Client: The target is a bacterial anti-sigma factor antagonist: MRTDLRIEVVRRGAEIEVAGRLDGRNAPVARAVLHSTIDEGEGDVLVHLGGLDIWDASGLGVIVGAHRRAQQAGRRLVLTEVPPRQLRLLRATRLHRVLTVEPLAAAS

My starting minibinder is: MDEDDYLYLVYELFESEAFKEFFREIKERKDNGEEITKDAILKILAKNNGDGSSKLRLFLSVVLDDDDDDDDDLEFLLFFFIFN

Predicted complex (target, then binder):
Amino acid sequence: MRTDLRIEVVRRGAEIEVAGRLDGRNAPVARAVLHSTIDEGEGDVLVHLGGLDIWDASGLGVIVGAHRRAQQAGRRLVLTEVPPRQLRLLRATRLHRVLTVEPLAAAS
Amino acid sequence: MDEDDYLYLVYELFESEAFKEFFREIKERKDNGEEITKDAILKILAKNNGDGSSKLRLFLSVVLDDDDDDDDDLEFLLFFFIFN
């Protein structure tokens, strides 16, 4: 079964929704959209991950790279609605200590 | 190591050949029935002192030595990088 990456710009330069499978095949597209949004705005950049499956190291690298790009632009990348499995991945890699992750409301 | 240095480290590491080769070796050992412990990982890293392995060693030292709290995190991490 194919799982397409879906990216929706909710607020230009400020808020993006990323869902589906993020992997090495679509990492360049995801990186380009994230970096463009980060470069276009000010303040916090909200990235909603509620439907995201970070599939491999390349996918995880996109998230890390977006954080770095935001820092370079003087902005803060804020990850919201992070699903339990992706949160587990961030903890296992200790990236939860570095990335800004807002708590998800009590989930099912 | 501060948080910005760690971000830069992992940003470069996850696509590196040293990273891929390390997890390929771990997969081979698991396929042969070996249990992969922190000690086994440290021994593998001690053998691989090339330039390409220094970032890998720093990354694993953060993951393995920091707080030493949950073996489930190590198992999850190995599964993620071995099979994906």
């Amino acid at each position: 079964m194919r799982t397409d990456l879906r990216i929706e710009v909710v607020r230009r330069g400020a808020e993006i929704e990323v869902a589906g499978r993020l992997d090495g095949r679509n990492a360049p597209v995801a990186r380009a959209v994230l970096h463009s949004t980060i470069d276009e705005g000010e303040g916090d950049v909200l990235v909603h991950l509620g439907g995201l499956d970070i599939w491999d190291a390349s996918g995880l690298g996109v998230i890390v790279g977006a954080h770095r790009r935001a820092q370079q632009a003087g902005r803060r990348l804020v990850l919201t609605e992070v699903p339990p499995r992706q949160l587990r991945l961030l903890r296992a890699t200790r990236l939860h200590r570095v990335l800004t992750v807002e708590p998800l409301a009590a989930a099912s | 190591m501060d948080e910005d240095d760690y971000l830069y480290l992992v940003y470069e590491l996850f696509e590196s050949e040293a990273f891929k080769e390390f997890f390929r070796e771990i997969k081979e050992r698991k396929d042969n029935g070996e249990e992969i412990t922190k000690d086994a990982i440290l021994k593998i890293l001690a053998k691989n002192n090339g330039d390409g392995s220094s970032k890998l060693r720093l990354f694993l030292s953060v993951v393995l030595d920091d707080d030493d709290d949950d073996d489930d995190d190590l198992e999850f991490l190995l599964f993620f990088f071995i099979f994906n």

Where does it sit?

Consultant: On a mostly helical surface, where the target's hydrophobic Leu60, Val64, Leu89, Leu95 and Val98 lie among arginines. The binder uses helices 1, 4 and 5 and nearby loops. All structures and outcomes here are computed, not measured.

Client: Which way does Y8A shift affinity?

Consultant: Upward, by prediction, so this mutant becomes the template. In helix 1, Tyr8 rests against the target's Arg68, which alanine only grazes. Binder Asp66 gains contact with Arg94, but the contacts don't clearly explain the improvement.

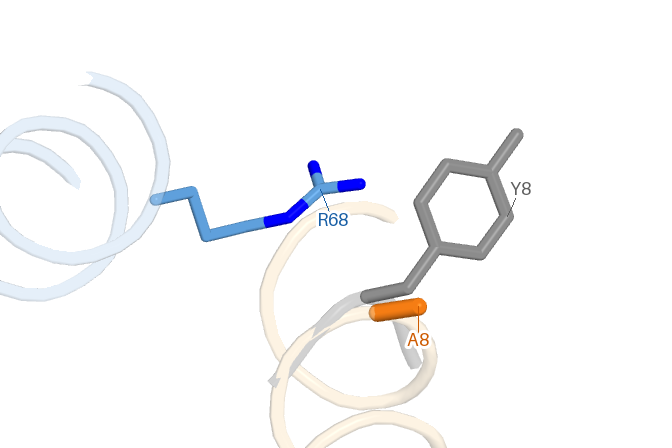
Y8A beside Arg68, with the old side chain gray, the new one orange and target residues blue. These views use one predicted model apiece and draw its polar contacts as dashes; only those that persist from model to model count as bonds in the text.

Client: Does binding get worse or better with Y11D+F76I+N84Q?

Consultant: Most likely neither, so the template stays. Asp11 trades tyrosine's packing on the target's Val64 and Gly65 for a salt bridge to Arg68. Ile76 leaves Arg85 and Leu89 for Ala92, and Gln84 hydrogen-bonds to Ala57's backbone. Gains and losses may cancel.

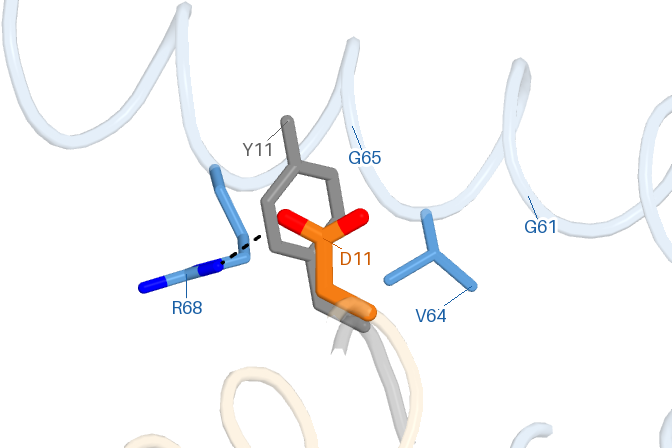
Y11D with target Val64, Gly65 and Arg68.

Client: Does A8I+V62A+F80M hurt or help?

Consultant: It hurts predicted binding. Ile8 still only brushes the target's Arg68, Ala62 swaps packing on Arg94 for a backbone hydrogen bond, and Met80 loses the ring's contact with Ile54. Thinner packing may be responsible, but no single mutation can be blamed.

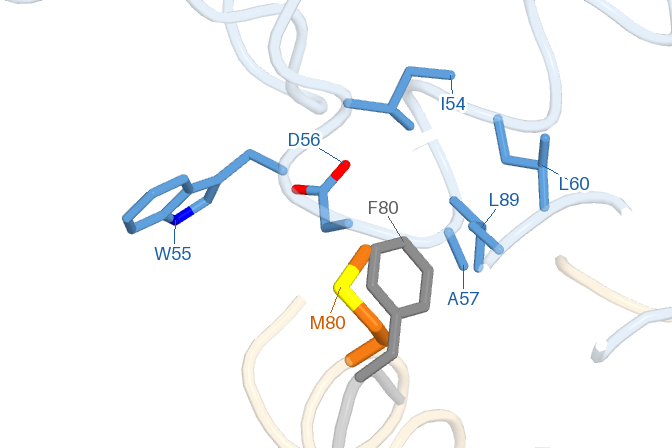
F80M with target Ile54, Trp55, Asp56 and Leu89.

Client: Where does V10I+Y11F+V62A take affinity?

Consultant: Likely downward. Ile10 keeps the target's Val64, Phe11 loses it, and Ala62 hardly reaches Arg94. Neighbouring binder Val63 also leaves Thr93 and Arg94, suggesting helix 4 sits less snugly.

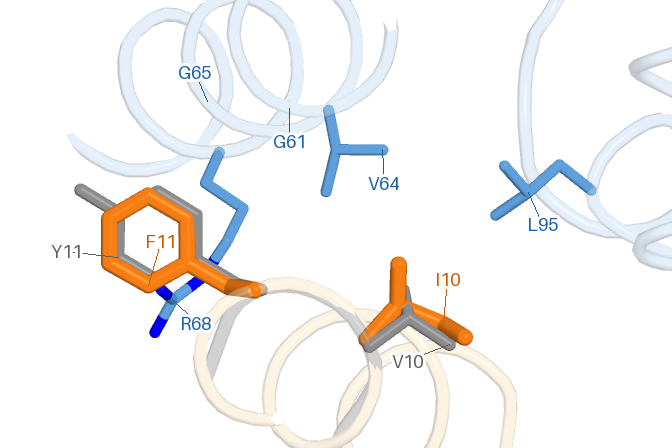
Y11F and V10I with target Val64, Gly65 and Arg68.

Client: Is binding worse or better with F81L?

Consultant: Worse, most likely. Phe81, in helix 5, spans the target's Ala57 and Thr93, while leucine just skims Ala57. The ring's reach seems to matter. Binder Asp66 also loses its salt bridge to Arg94.

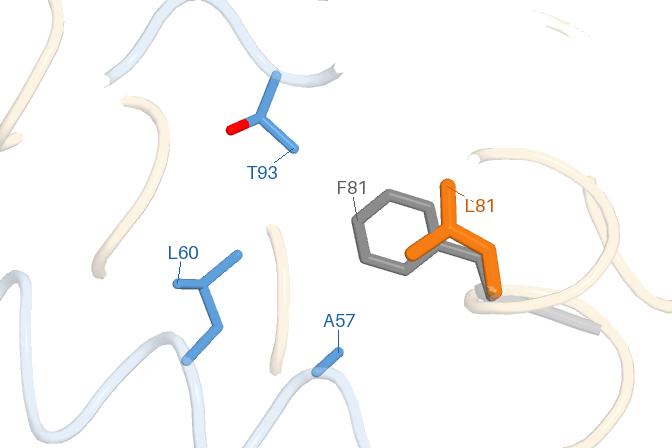
F81L with target Ala57, Leu60 and Thr93.

Client: Does F83R hurt or help?

Consultant: It helps in the prediction, and becomes the template. Phe83, in the binder's tail, has no lasting target contact. Arginine lies against the target's Trp55 and hydrogen-bonds to its backbone, apparently outweighing repulsion from nearby Arg85.

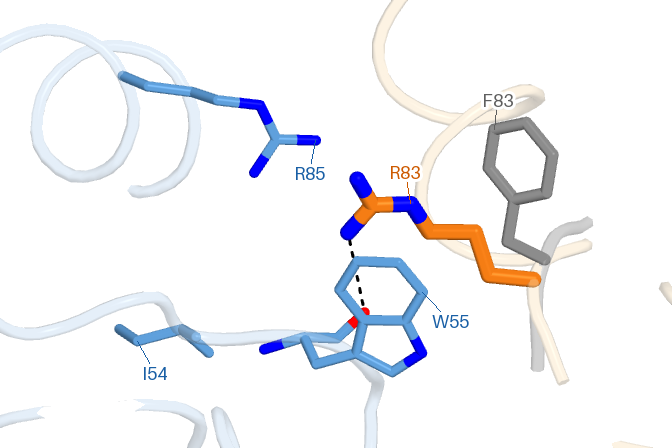
F83R with target Ile54, Trp55 and Arg85.

Client: Which way does Y11D alone move affinity?

Consultant: Neither way, by prediction, so the template keeps tyrosine. Aspartate gives up the target's Gly65 but adds a salt bridge to Arg68, seemingly an even trade.

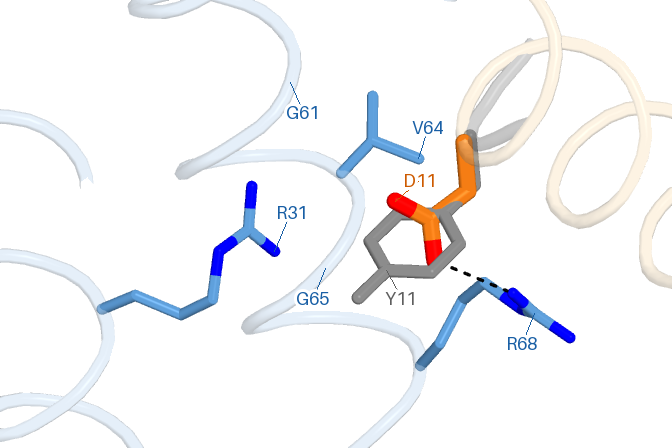
Y11D with target Gly65 and Arg68.

Client: Is Y6F worse or better?

Consultant: Probably worse. In helix 1, phenylalanine keeps the packing on the target's Arg94 and Leu95 and adds Val98, but cannot hydrogen-bond to Thr93's backbone. That points to tyrosine's hydroxyl as an anchor.

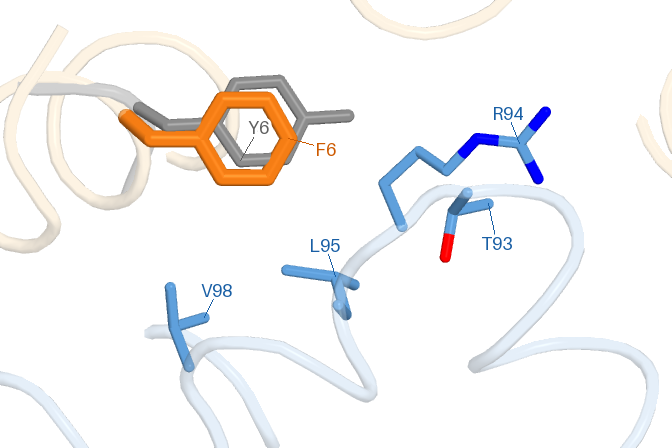
Y6F with target Thr93, Arg94, Leu95 and Val98.

Client: Does L7F hurt or help?

Consultant: It likely hurts. The ring keeps leucine's contacts with the target's His67, Arg68 and Val98 and adds Val64. However, binder Tyr6 loses Leu95 and Val10 loses Val64, so the bulk may displace its helix neighbours.

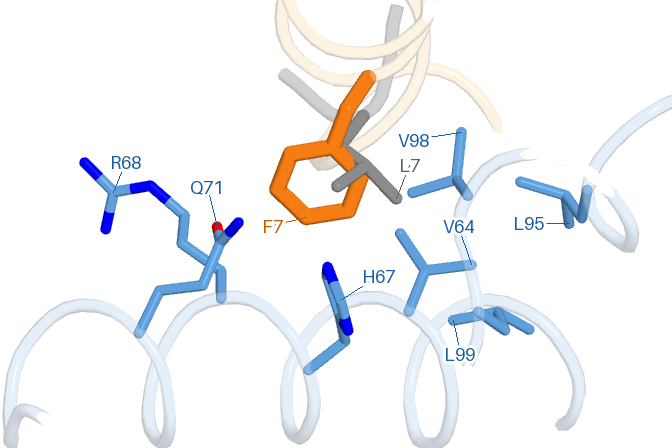
L7F with target Val64, His67, Arg68 and Val98.

Client: How does A8P+F81Y+R83E shift affinity?

Consultant: Sharply downward, by prediction, with no reliable bound structure to read contacts from. Proline could disrupt helix 1, tyrosine could crowd the target's Ala57 and Thr93, and glutamate could forfeit the hold on Trp55. These remain guesses.

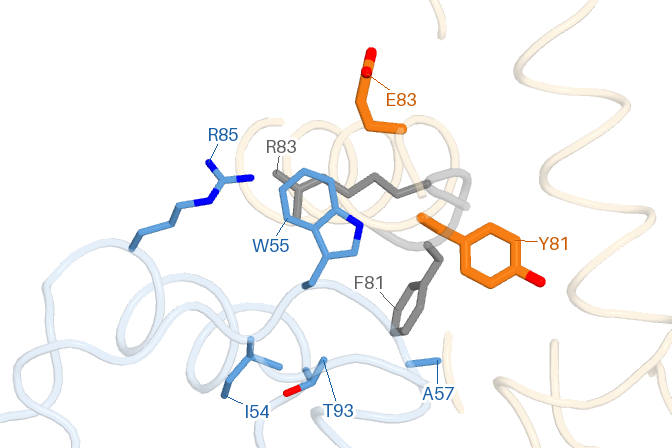
R83E and F81Y with target Trp55, Ala57, Arg85 and Thr93.

Client: Is binding worse or better with E3Q?

Consultant: Most likely neither, and Glu3 stays. Both side chains touch the target's Val98, and glutamine adds a hydrogen bond to Arg97's backbone. At the helix tip, water may compete for that bond.

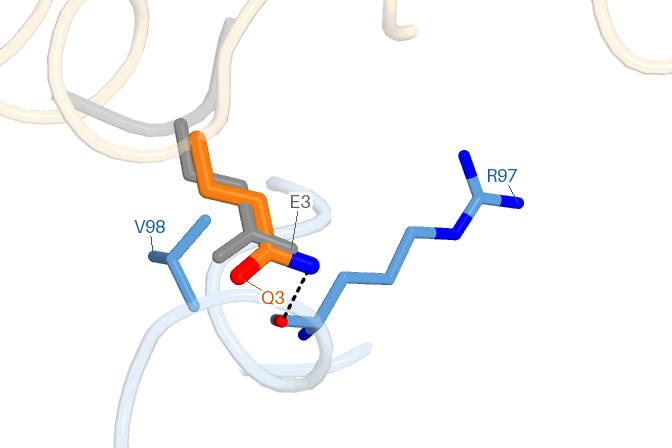
E3Q with target Arg97 and Val98.

Client: Does V10I alone hurt or help?

Consultant: Neither, by prediction, so valine stays. The contact moves from the target's Val64 to Leu95, exchanging one hydrophobic partner for another.

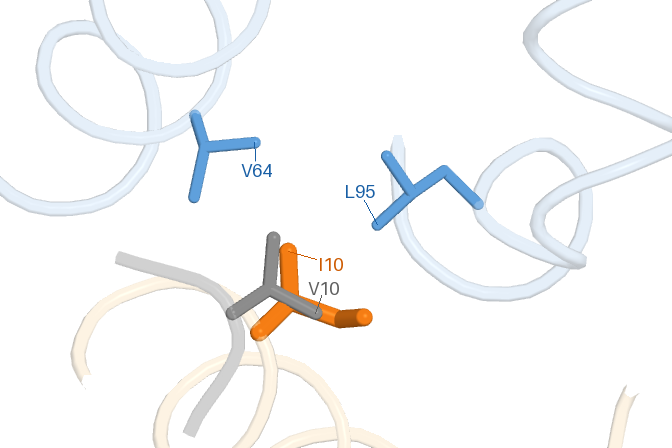
V10I with target Val64 and Leu95.

Client: Which way does V62D+D72E+D73W send affinity?

Consultant: Far down, in the model. Asp62 gains a salt bridge to the target's Arg94, and Glu72 keeps a backbone bond to Arg88. Trp73 still touches Ala92 but loses aspartate's salt bridges to both arginines. That loss is a plausible cause, though hydrophobic contacts elsewhere also disappear.

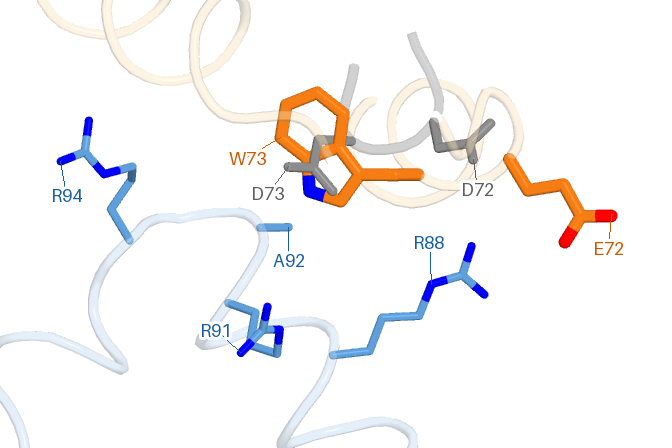
D73W and D72E with target Arg88, Ala92 and Arg94.

Client: Is E3N+Y6F+E15Y worse or better?

Consultant: Worse, most likely. Asn3 keeps the target's Val98, but Phe6 again lacks the bond to Thr93, and Tyr15 loses glutamate's hydrogen bond to Ser58. Y6F is unfavorable alone, so the other mutations needn't be at fault.

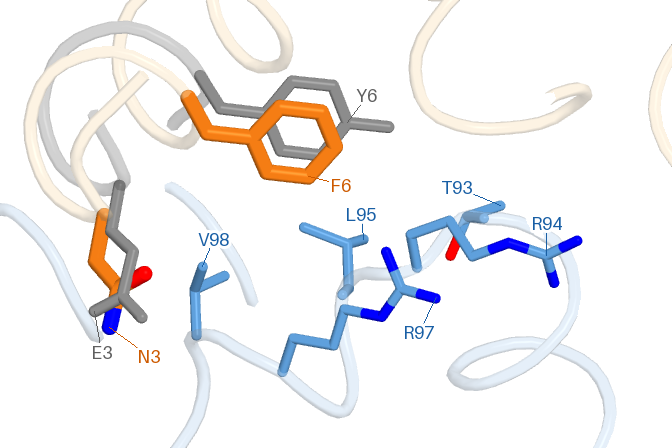
Y6F and E3N with target Thr93, Arg94 and Val98.

Client: Does Y6L hurt or help?

Consultant: It hurts predicted binding badly. Leucine touches the target's Arg94 and Val98 but loses both Leu95 and the Thr93 hydrogen bond. Given phenylalanine's smaller setback, ring and hydroxyl both appear to contribute.

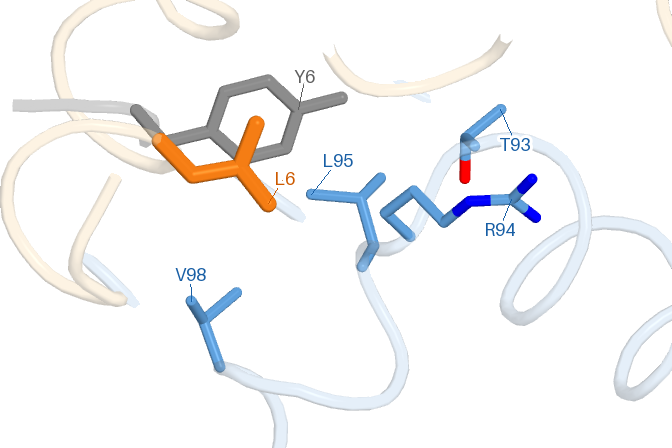
Y6L with target Thr93, Arg94, Leu95 and Val98.

Client: Where does E3I+L7M+V62A take affinity?

Consultant: Likely downward. Ile3 keeps the target's Val98, and Ala62 again trades packing on Arg94 for a backbone bond. Met7 leaves Arg68 for Val64, Leu95 and Leu99, while binder Tyr6 loses Leu95. As with L7F, reaching further may disturb a neighbour, although V62A could also be responsible.

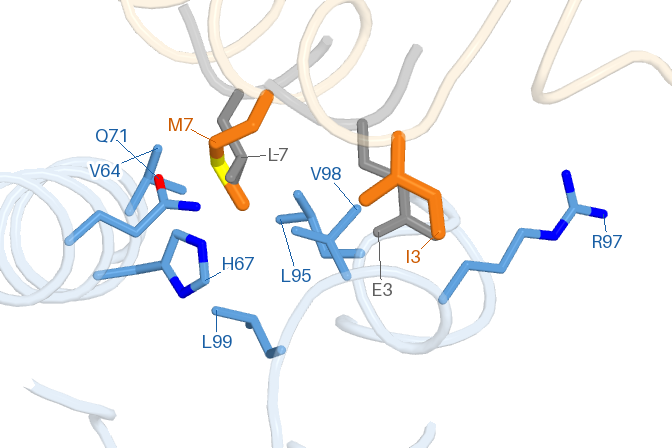
L7M and E3I with target Val64, Leu95, Val98 and Leu99.

Client: Is binding worse or better with L42Y+D69F+F76D?

Consultant: Better, most likely, making this the template. Position 42, in helix 3, stays off the interface. In the loop, Phe69 packs against the target's Ala92 and Arg94, where aspartate has no stable contact. Asp76 gives up Leu89 and Ala92 but forms a salt bridge with Arg88. Both changes suit an arginine-rich patch, since arginine accepts rings along its side and acids at its tip, but the credit can't be divided.

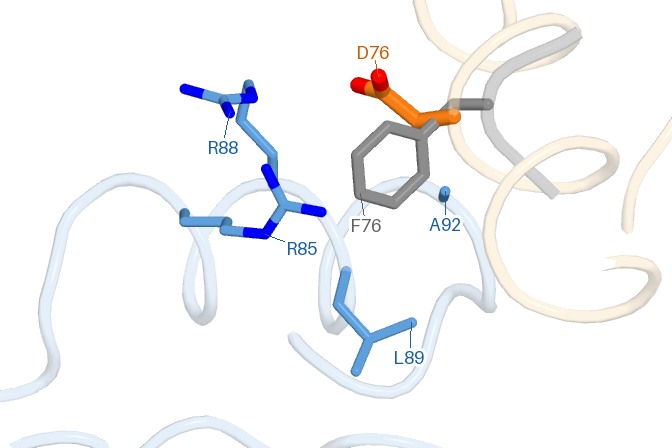
F76D with target Arg88, Leu89 and Ala92.

Client: Which design is best overall?

Consultant: Y8A+L42Y+D69F+F76D+F83R, predicted to bind far better than the start, with a confidently modelled interface: MDEDDYLALVYELFESEAFKEFFREIKERKDNGEEITKDAIYKILAKNNGDGSSKLRLFLSVVLDDDDFDDDDLEDLLFFFIRN

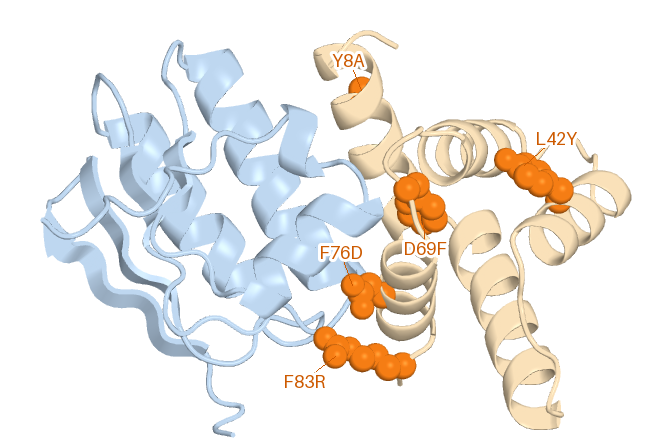
The final complex, with the target pale blue, the binder pale orange and mutated side chains as orange spheres.

Client: What does this target want from a binder?

Consultant: The predictions favor a hydrophobic centre with polar anchors. In helix 1, that means Tyr6 bonding to the target's Thr93 backbone, leucine at 7 and alanine over tyrosine at 8. Positions 3, 10 and 11 tolerate some change. In helix 5, Phe81 spans the target's Ala57 and Thr93, with Phe80 covering Ile54, Trp55 and Leu89.

The binder's Arg83 suits the target's Trp55 and, in the final model, pairs with Asp53. Binder aspartates 66, 68, 73 and 76 meet the target's arginines 88, 91, 94 and 97, with Phe69 packed alongside.

The predictions argue against removing Tyr6's hydroxyl or ring, enlarging Leu7 or shrinking Phe81. Replacing Val62 or Asp73, or putting proline in helix 1, also looks risky, though that evidence comes only from combined mutations.